Changing a nanobody's side chains against CheR

Target, from the chemotaxis protein methyltransferase CheR of Sandaracinus amylolyticus: MTIVVIEDHADSLEMICEVLELRGLVAHGFSSGAAAWAAIAQSAPDVVMTDLRMGTMSGIELAKLVRNEPSLDGVALVALSGDVPELQRHQSDGLFDMLLAKPVDLVELPQRLEALRGRRAARVVDR

Starting binder, a 122-residue nanobody: QVQLQESGGGSVQAGGSLTLSCAASGYTGDVSLMGWFRQAPGKENEGVAAIHNKFGYTTYADSVKGRFTISRDNAKDTVYLRMNSLKPEDTAIYYCASLIRNLEDNKRKQYWGQGTQVTVSS

Modelled complex:
Amino acid sequence: MTIVVIEDHADSLEMICEVLELRGLVAHGFSSGAAAWAAIAQSAPDVVMTDLRMGTMSGIELAKLVRNEPSLDGVALVALSGDVPELQRHQSDGLFDMLLAKPVDLVELPQRLEALRGRRAARVVDR
Amino acid sequence: QVQLQESGGGSVQAGGSLTLSCAASGYTGDVSLMGWFRQAPGKENEGVAAIHNKFGYTTYADSVKGRFTISRDNAKDTVYLRMNSLKPEDTAIYYCASLIRNLEDNKRKQYWGQGTQVTVSS
């Protein structure tokens, strides 16, 4: 399972990627939404996990790019934020498949992401 | 040759305590992350606790928060899992796992110990 992680804080990005790698997952970390988008568009991951608040391209803007690309309909989107009110504003808009408050639960995160991927792929096939 | 050696398992009555240890050896680079995982009969492997060596963060599964403590010996490549207020549902084989980089290939790889049994009787 391949996961793209976007987080503009380098220490947080490194920590998240390491926890995923400990469970045998392939993690690709990016510090900007633009760099992540270029990689996602070239090779679709199973999951994109993005901080909502980032410099020039927000996690919301990145999520919209993914959802507007039919070849990426199977990609699961996970939002990260330390701003709980911001996460709550996206609970029902259908953009993200999972919303996570920081700090992330790093011991259970890999299994949650694997389960999420299966559900997203099944939804796309129904169409 | 990289090795992770668990110790400290055993049998206790409900409400009892145990401390597990895991020592890493045989690597030439660094240890970035160490954690404890467990597998109970008929269940999938689940994460219990982890510690980041560089950042000092600890993370716990919800089922063990407030009862278990992960710690690291700074002078040794050893992590400990102190388990208090043990319950029968904590019965499992406990595995140490680590992300370790060896200088020879400069890649991070995951390593697992052989496991240690913890049994909690009611």

The site is mostly helical. One stretch of the target offers hydrophobic Met15, Val19 and Leu22 among charged Asp11, Glu14, Glu18, Glu21 and Arg23. Another runs from Asp105, in a loop, through Leu106, Val107 and Glu108 to Gln111. Numbering is sequential along each chain and follows no antibody scheme.

Every structure and binding effect here is computed, not measured. Each round alters the baseline, the best design so far, and is compared with it.

Round 1 tries p.Leu33Phe/p.Phe55Tyr. The binder's Leu33, in CDR1, rests against target Val19 and Leu22, while Phe55, in CDR2, lies over target Asp11, Glu14 and Met15. With both changes in place, the binder is predicted to bind worse. No reliable pose emerges, so there are no new contacts to read. A bulkier residue 33 or the added hydroxyl at 55 could be responsible.

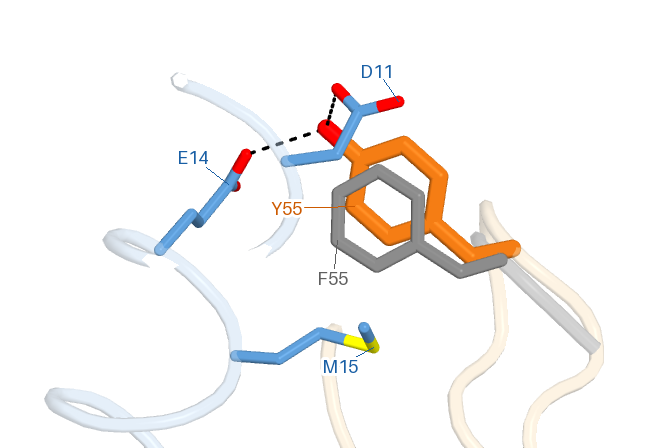
The p.Phe55Tyr change beside target Asp11, Glu14 and Met15, with the old side chain gray, the new one orange and the target's residues blue. In every panel, a dashed line is a polar contact in that particular model; some don't hold up in repeat predictions, and the text doesn't count them.

Round 2 makes p.Leu99Tyr in CDR3, where the leucine touches target Glu18, Glu21 and Leu22. The binder's modelled hold loosens, and its placement becomes uncertain. A long, rigid phenol may fit poorly in a space that suits a compact, branched side chain.

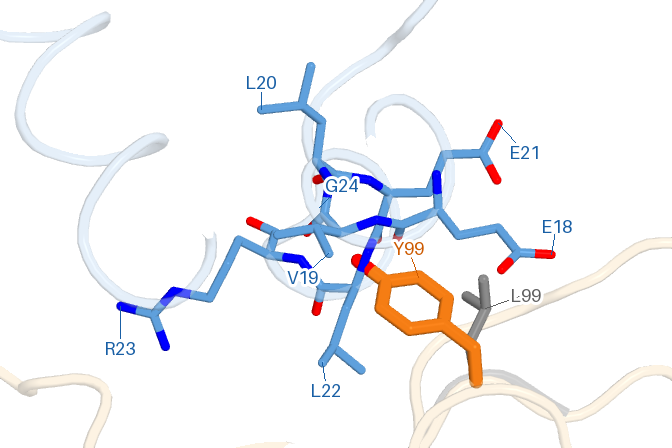
The p.Leu99Tyr variant laid onto the earlier pose, near target Glu18, Glu21 and Leu22.

Round 3 brings p.His52Leu to CDR2, replacing a ring that contacts target Met15. There is reason to expect weaker binding. The complex is too uncertain to show why, but hydrophobicity alone seems insufficient here, and the flat ring may matter.

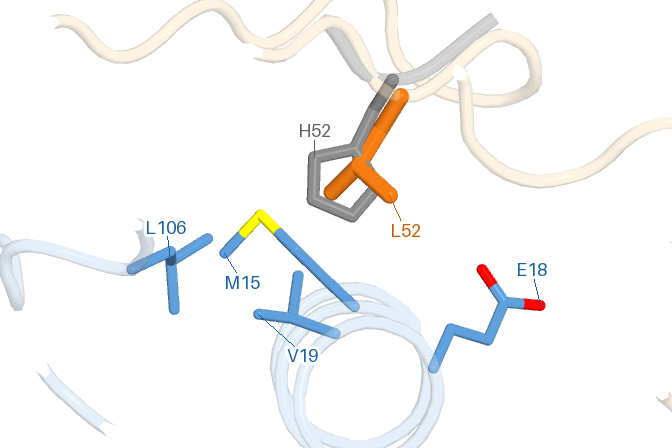
The p.His52Leu change with target Met15, Glu18, Val19 and Leu106.

In round 4, p.Ala97Lys/p.Ser98Asp replaces two small CDR3 residues that only graze target Leu22. This version is predicted to bind worse and finds no convincing position. Charges could be costly so near a hydrophobic side chain, or they could disturb the base of the loop.

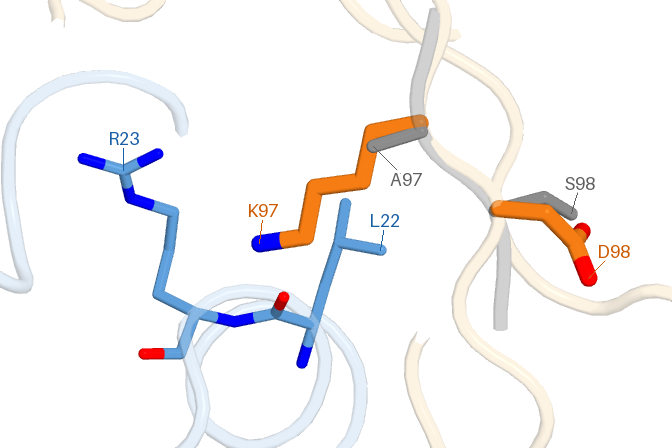
The p.Ala97Lys/p.Ser98Asp variant laid onto the earlier pose, by target Leu22 and Arg23.

Round 5 tests p.Leu33Arg/p.Tyr57Arg. Leu33 meets target Val19 and Leu22, and Tyr57, in CDR2, leans on target Met15. The computed grip slackens, with no dependable pose. Arginine might seem a match for an acidic target, but these positions face hydrophobic residues, which probably offer its charge little.

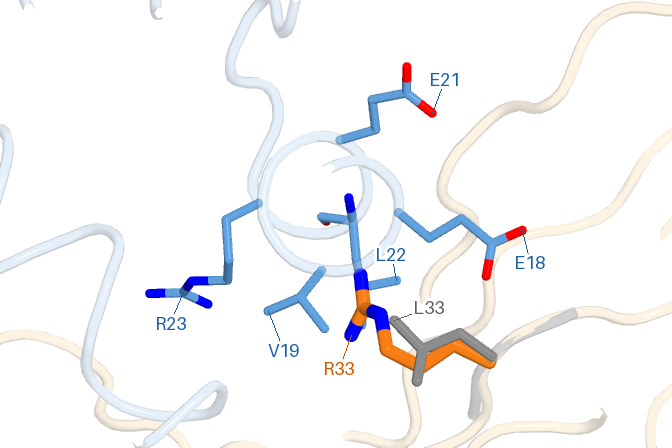
The p.Leu33Arg variant laid onto the earlier pose, near target Glu18, Val19 and Leu22.

Round 6 takes p.Tyr57Gly alone, removing that same side chain from beside target Met15. Binding is expected to weaken, and the binder cannot be placed with confidence. Glycine likely leaves the methionine less covered and makes CDR2 more flexible.

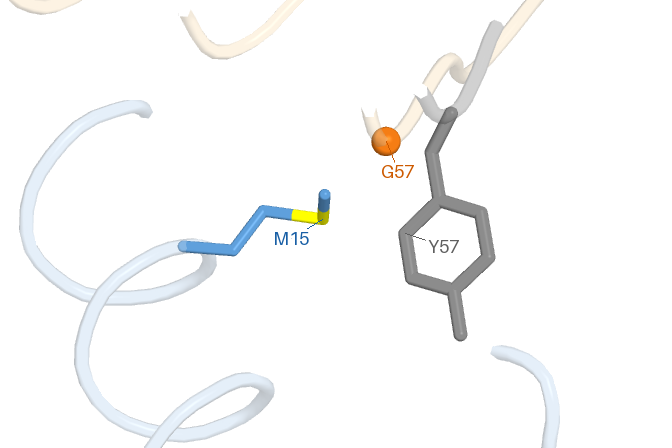
The p.Tyr57Gly change next to target Met15.

Round 7 introduces p.Gln110Glu in CDR3, where the glutamine brushes target Glu21, Leu22, Arg23 and Gly24. The binder plausibly binds worse, according to the prediction, and its pose is unresolved. Since the shape hardly changes, repulsion from target Glu21 or loss of the amide's hydrogen-bond donor is a reasonable guess.

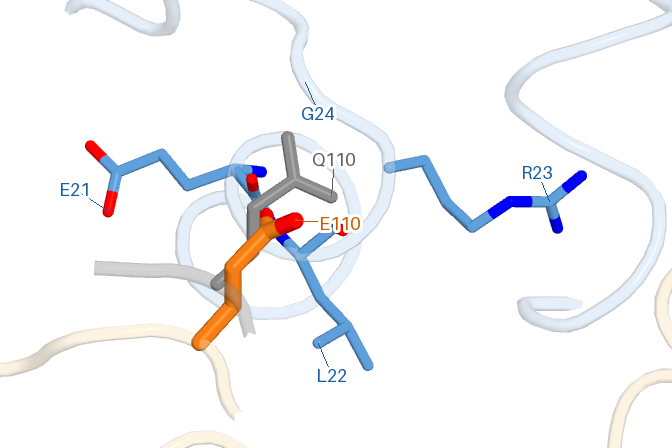
The p.Gln110Glu change beside target Glu21, Leu22, Arg23 and Gly24.

Round 8 combines p.Leu99Lys/p.Gln110Asn, altering the leucine against target Glu18, Glu21 and Leu22 and the glutamine lightly touching target residues 21 to 24. The predicted hold loosens, leaving no trustworthy arrangement. Lysine could in principle pair with the glutamates, but may cover Leu22 poorly. The shorter amide could also contribute.

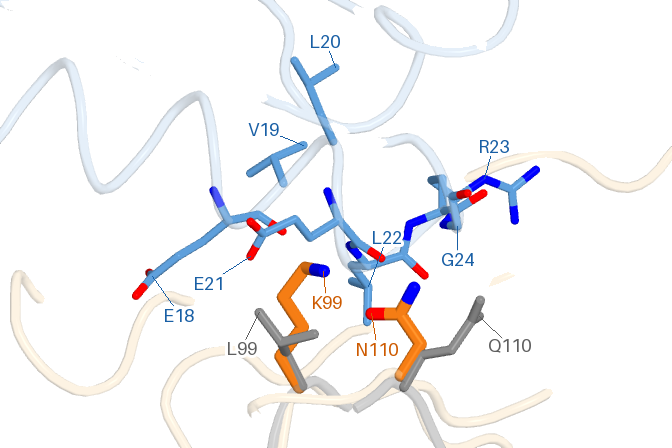
The p.Leu99Lys/p.Gln110Asn variant laid onto the earlier pose, along target Glu18 to Gly24.

Round 9 applies p.Ser32His/p.Thr59Val. Ser32, in CDR1, just reaches target Glu18, and Thr59, in CDR2, sits against target Leu106 and Val107. The calculation points to weaker binding, without a settled pose. Valine keeps threonine's shape but lacks its hydroxyl, so a lost hydrogen-bonding group is one possible cause, and crowding by histidine is another.

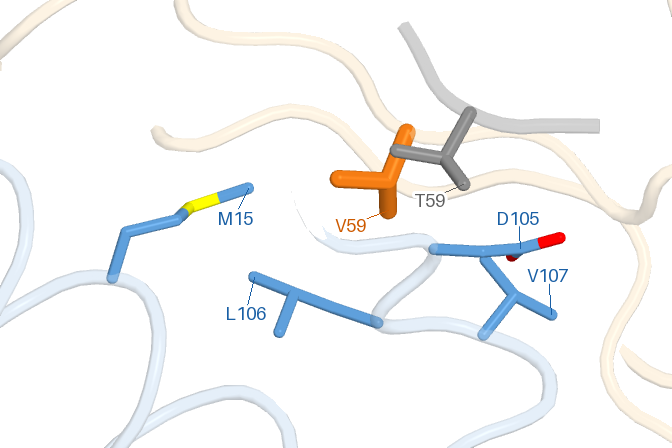
The p.Thr59Val change with target Asp105, Leu106 and Val107.

Round 10 is p.Lys54Asp/p.Leu99Met. Lys54, in CDR2, forms a salt bridge with target Glu14, and Leu99 contacts target Glu18, Glu21 and Leu22. The variant is predicted to bind worse, and its docking is unclear. Reversing the charge probably turns attraction into repulsion, though methionine's share cannot be separated out.

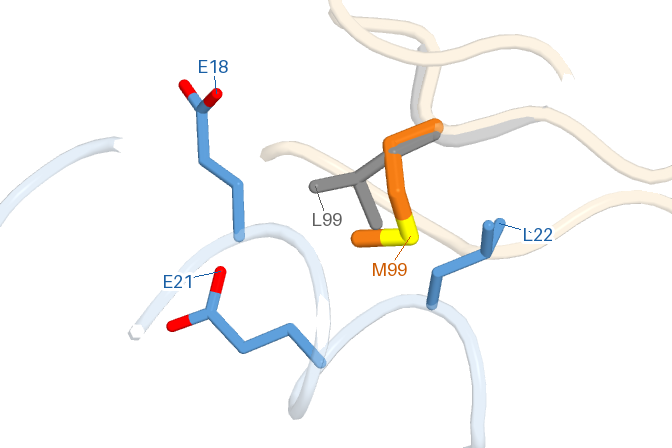
The p.Leu99Met variant laid onto the earlier pose, by target Glu18, Glu21 and Leu22.

Round 11 makes p.His52Phe, at the ring that touches target Met15. The modelled hold tightens greatly, and this becomes the baseline. Phe52 reaches both Met15 and Leu106 on the target, linking the two stretches of the site. The binder's Thr59 gains hydrogen bonds to the backbone of target Leu106 and Val107, and Lys54 meets target Asp11. Binder Asp62 is no longer close to the like charge of target Glu108, while Phe37 loses contact with target Arg23 and Phe55 with target Met15. Given the leucine result, the position seems to suit a side chain that is both flat and hydrophobic.

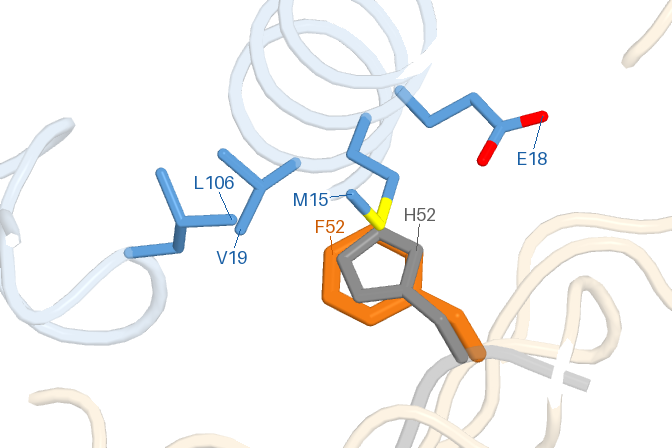
The p.His52Phe change among target Met15, Glu18, Val19 and Leu106.

Round 12 adds p.Tyr57Gly/p.Arg108Gly to that baseline. Tyr57 contacts target Met15, and Arg108, in CDR3, forms salt bridges with target Glu18 and Glu21. There is reason to expect much weaker binding, and no credible pose remains. The glycine at 57 was already unfavorable alone, and giving up the salt bridges likely adds to the cost.

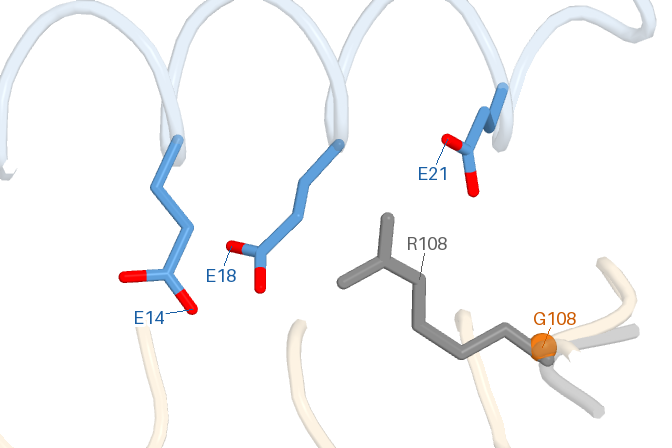
The p.Arg108Gly variant laid onto the earlier pose, facing target Glu14, Glu18 and Glu21.

Round 13 tries p.Asn53Ile/p.Gln110Pro. Asn53, in CDR2, has no lasting target contact, while Gln110 in this baseline touches target Leu22 and hydrogen-bonds to the backbone of target Gly24. The binder is predicted to bind better, and both changes join the baseline. Pro110 keeps the Leu22 contact without the hydrogen bond, and Ile53 makes no consistent contact either. Phe52 now also reaches target Glu18 and Val19, and Phe55 gains target Glu14, while Lys54 loses its contact and salt bridge with target Asp11. The direct contacts at the changed positions do not explain the gain. Proline may stiffen CDR3 or isoleucine may reposition CDR2, but neither is tested alone.

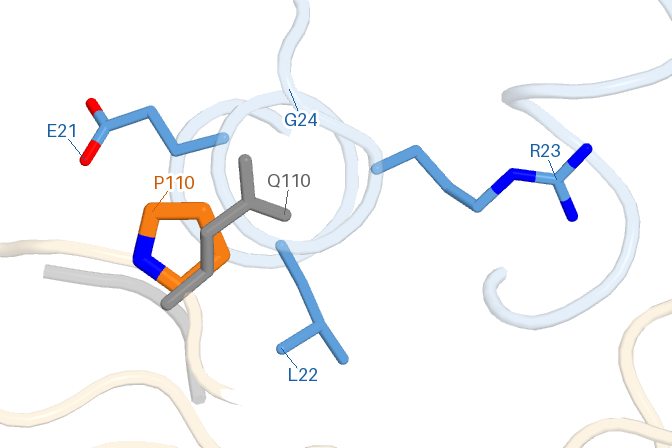
The p.Gln110Pro change beside target Glu21, Leu22, Arg23 and Gly24.

Round 14 tests p.Phe52Val, replacing the ring nestled among target Met15, Glu18, Val19 and Leu106. The computed hold loosens sharply. Of those partners, Val52 keeps only Met15. The binder's Tyr57 picks up target Leu106, but Phe37 loses target Val107. Valine appears too short to span the site as the ring does.

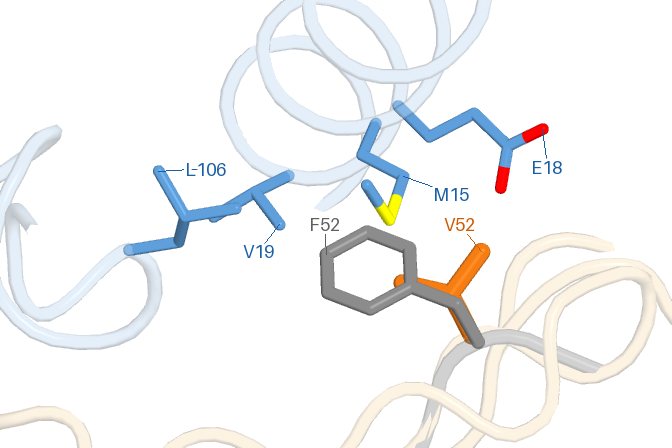
The p.Phe52Val change with target Met15, Glu18, Val19 and Leu106.

Round 15 makes p.Phe52Glu/p.Phe55Met. Phe52 touches target Met15, Glu18, Val19 and Leu106, and Phe55 covers target Asp11, Glu14 and Met15. Binding is expected to be far weaker. Glu52 retains Met15 but sits near the like charge of target Glu18, and Met55 holds only Asp11. The binder's Phe37 and Ala50 lose target Val107, and Gly47 loses its backbone hydrogen bond to target Gln111. Repulsion and the loss of aromatic surface probably both count.

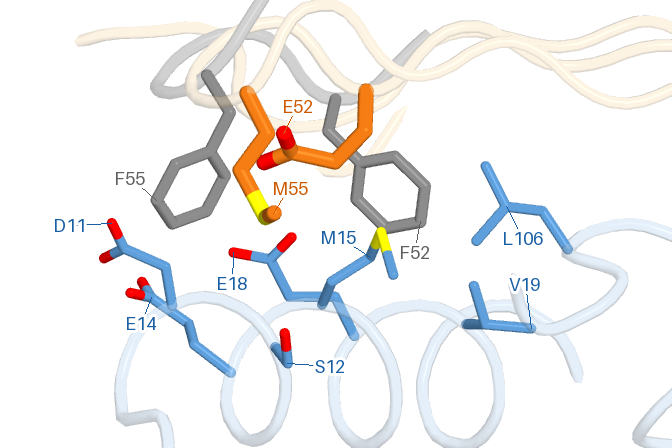
The p.Phe52Glu/p.Phe55Met changes near target Asp11, Glu14, Met15, Glu18, Val19 and Leu106.

Round 16 applies p.Thr59Phe/p.Leu99Lys. Thr59 nestles against target Leu106 and Val107 and hydrogen-bonds to their backbone, while Leu99 meets target Glu18, Glu21 and Leu22. The pair is predicted to bind far worse and yields no reliable complex. Phenylalanine has no hydroxyl and may crowd the backbone, and lysine may again be a poor partner for Leu22.

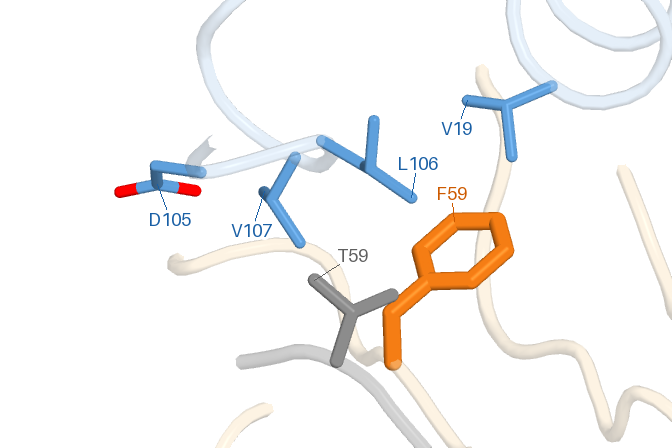
The p.Thr59Phe change beside target Val19, Asp105, Leu106 and Val107.

The best design overall comes from round 13 and carries p.His52Phe/p.Asn53Ile/p.Gln110Pro. Its modelled interface is confident, and it is predicted to bind far better than the start.

Final sequence: QVQLQESGGGSVQAGGSLTLSCAASGYTGDVSLMGWFRQAPGKENEGVAAIFIKFGYTTYADSVKGRFTISRDNAKDTVYLRMNSLKPEDTAIYYCASLIRNLEDNKRKPYWGQGTQVTVSS

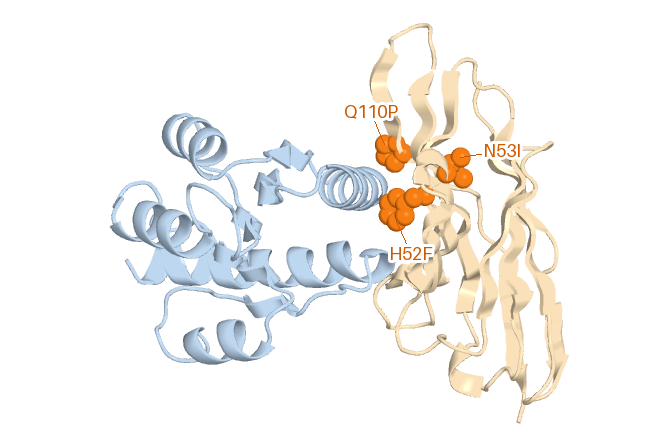
The whole final complex, with the target pale blue, the binder pale orange and the side chains that differ from the start as orange spheres.

For this target, the predictions favor hydrophobic cover over Met15, Val19, Leu22, Leu106 and Val107. The clearest preference is for phenylalanine at binder position 52, bridging the two stretches. Around it, the favored design keeps leucines at 33 and 99 against target Leu22, aromatic rings at 55 and 57 by target Met15, and a small hydroxyl-bearing residue at 59 for the target backbone. Framework Phe37 adds cover over target Leu22 and Val107. Ile53 and Pro110 are favored as a pair.

Positive charge appears best placed where it meets the target's acids: binder Lys54 with Glu14, Arg108 with Glu18 and Glu21, and Lys65 with Asp105. The predictions discourage aliphatic side chains at 52, glycine at 57, tyrosine at 99 and glutamate at 110. With less certainty, since these changes came in pairs, they also discourage acids at 52 or 54 and charges at positions facing the target's hydrophobic residues.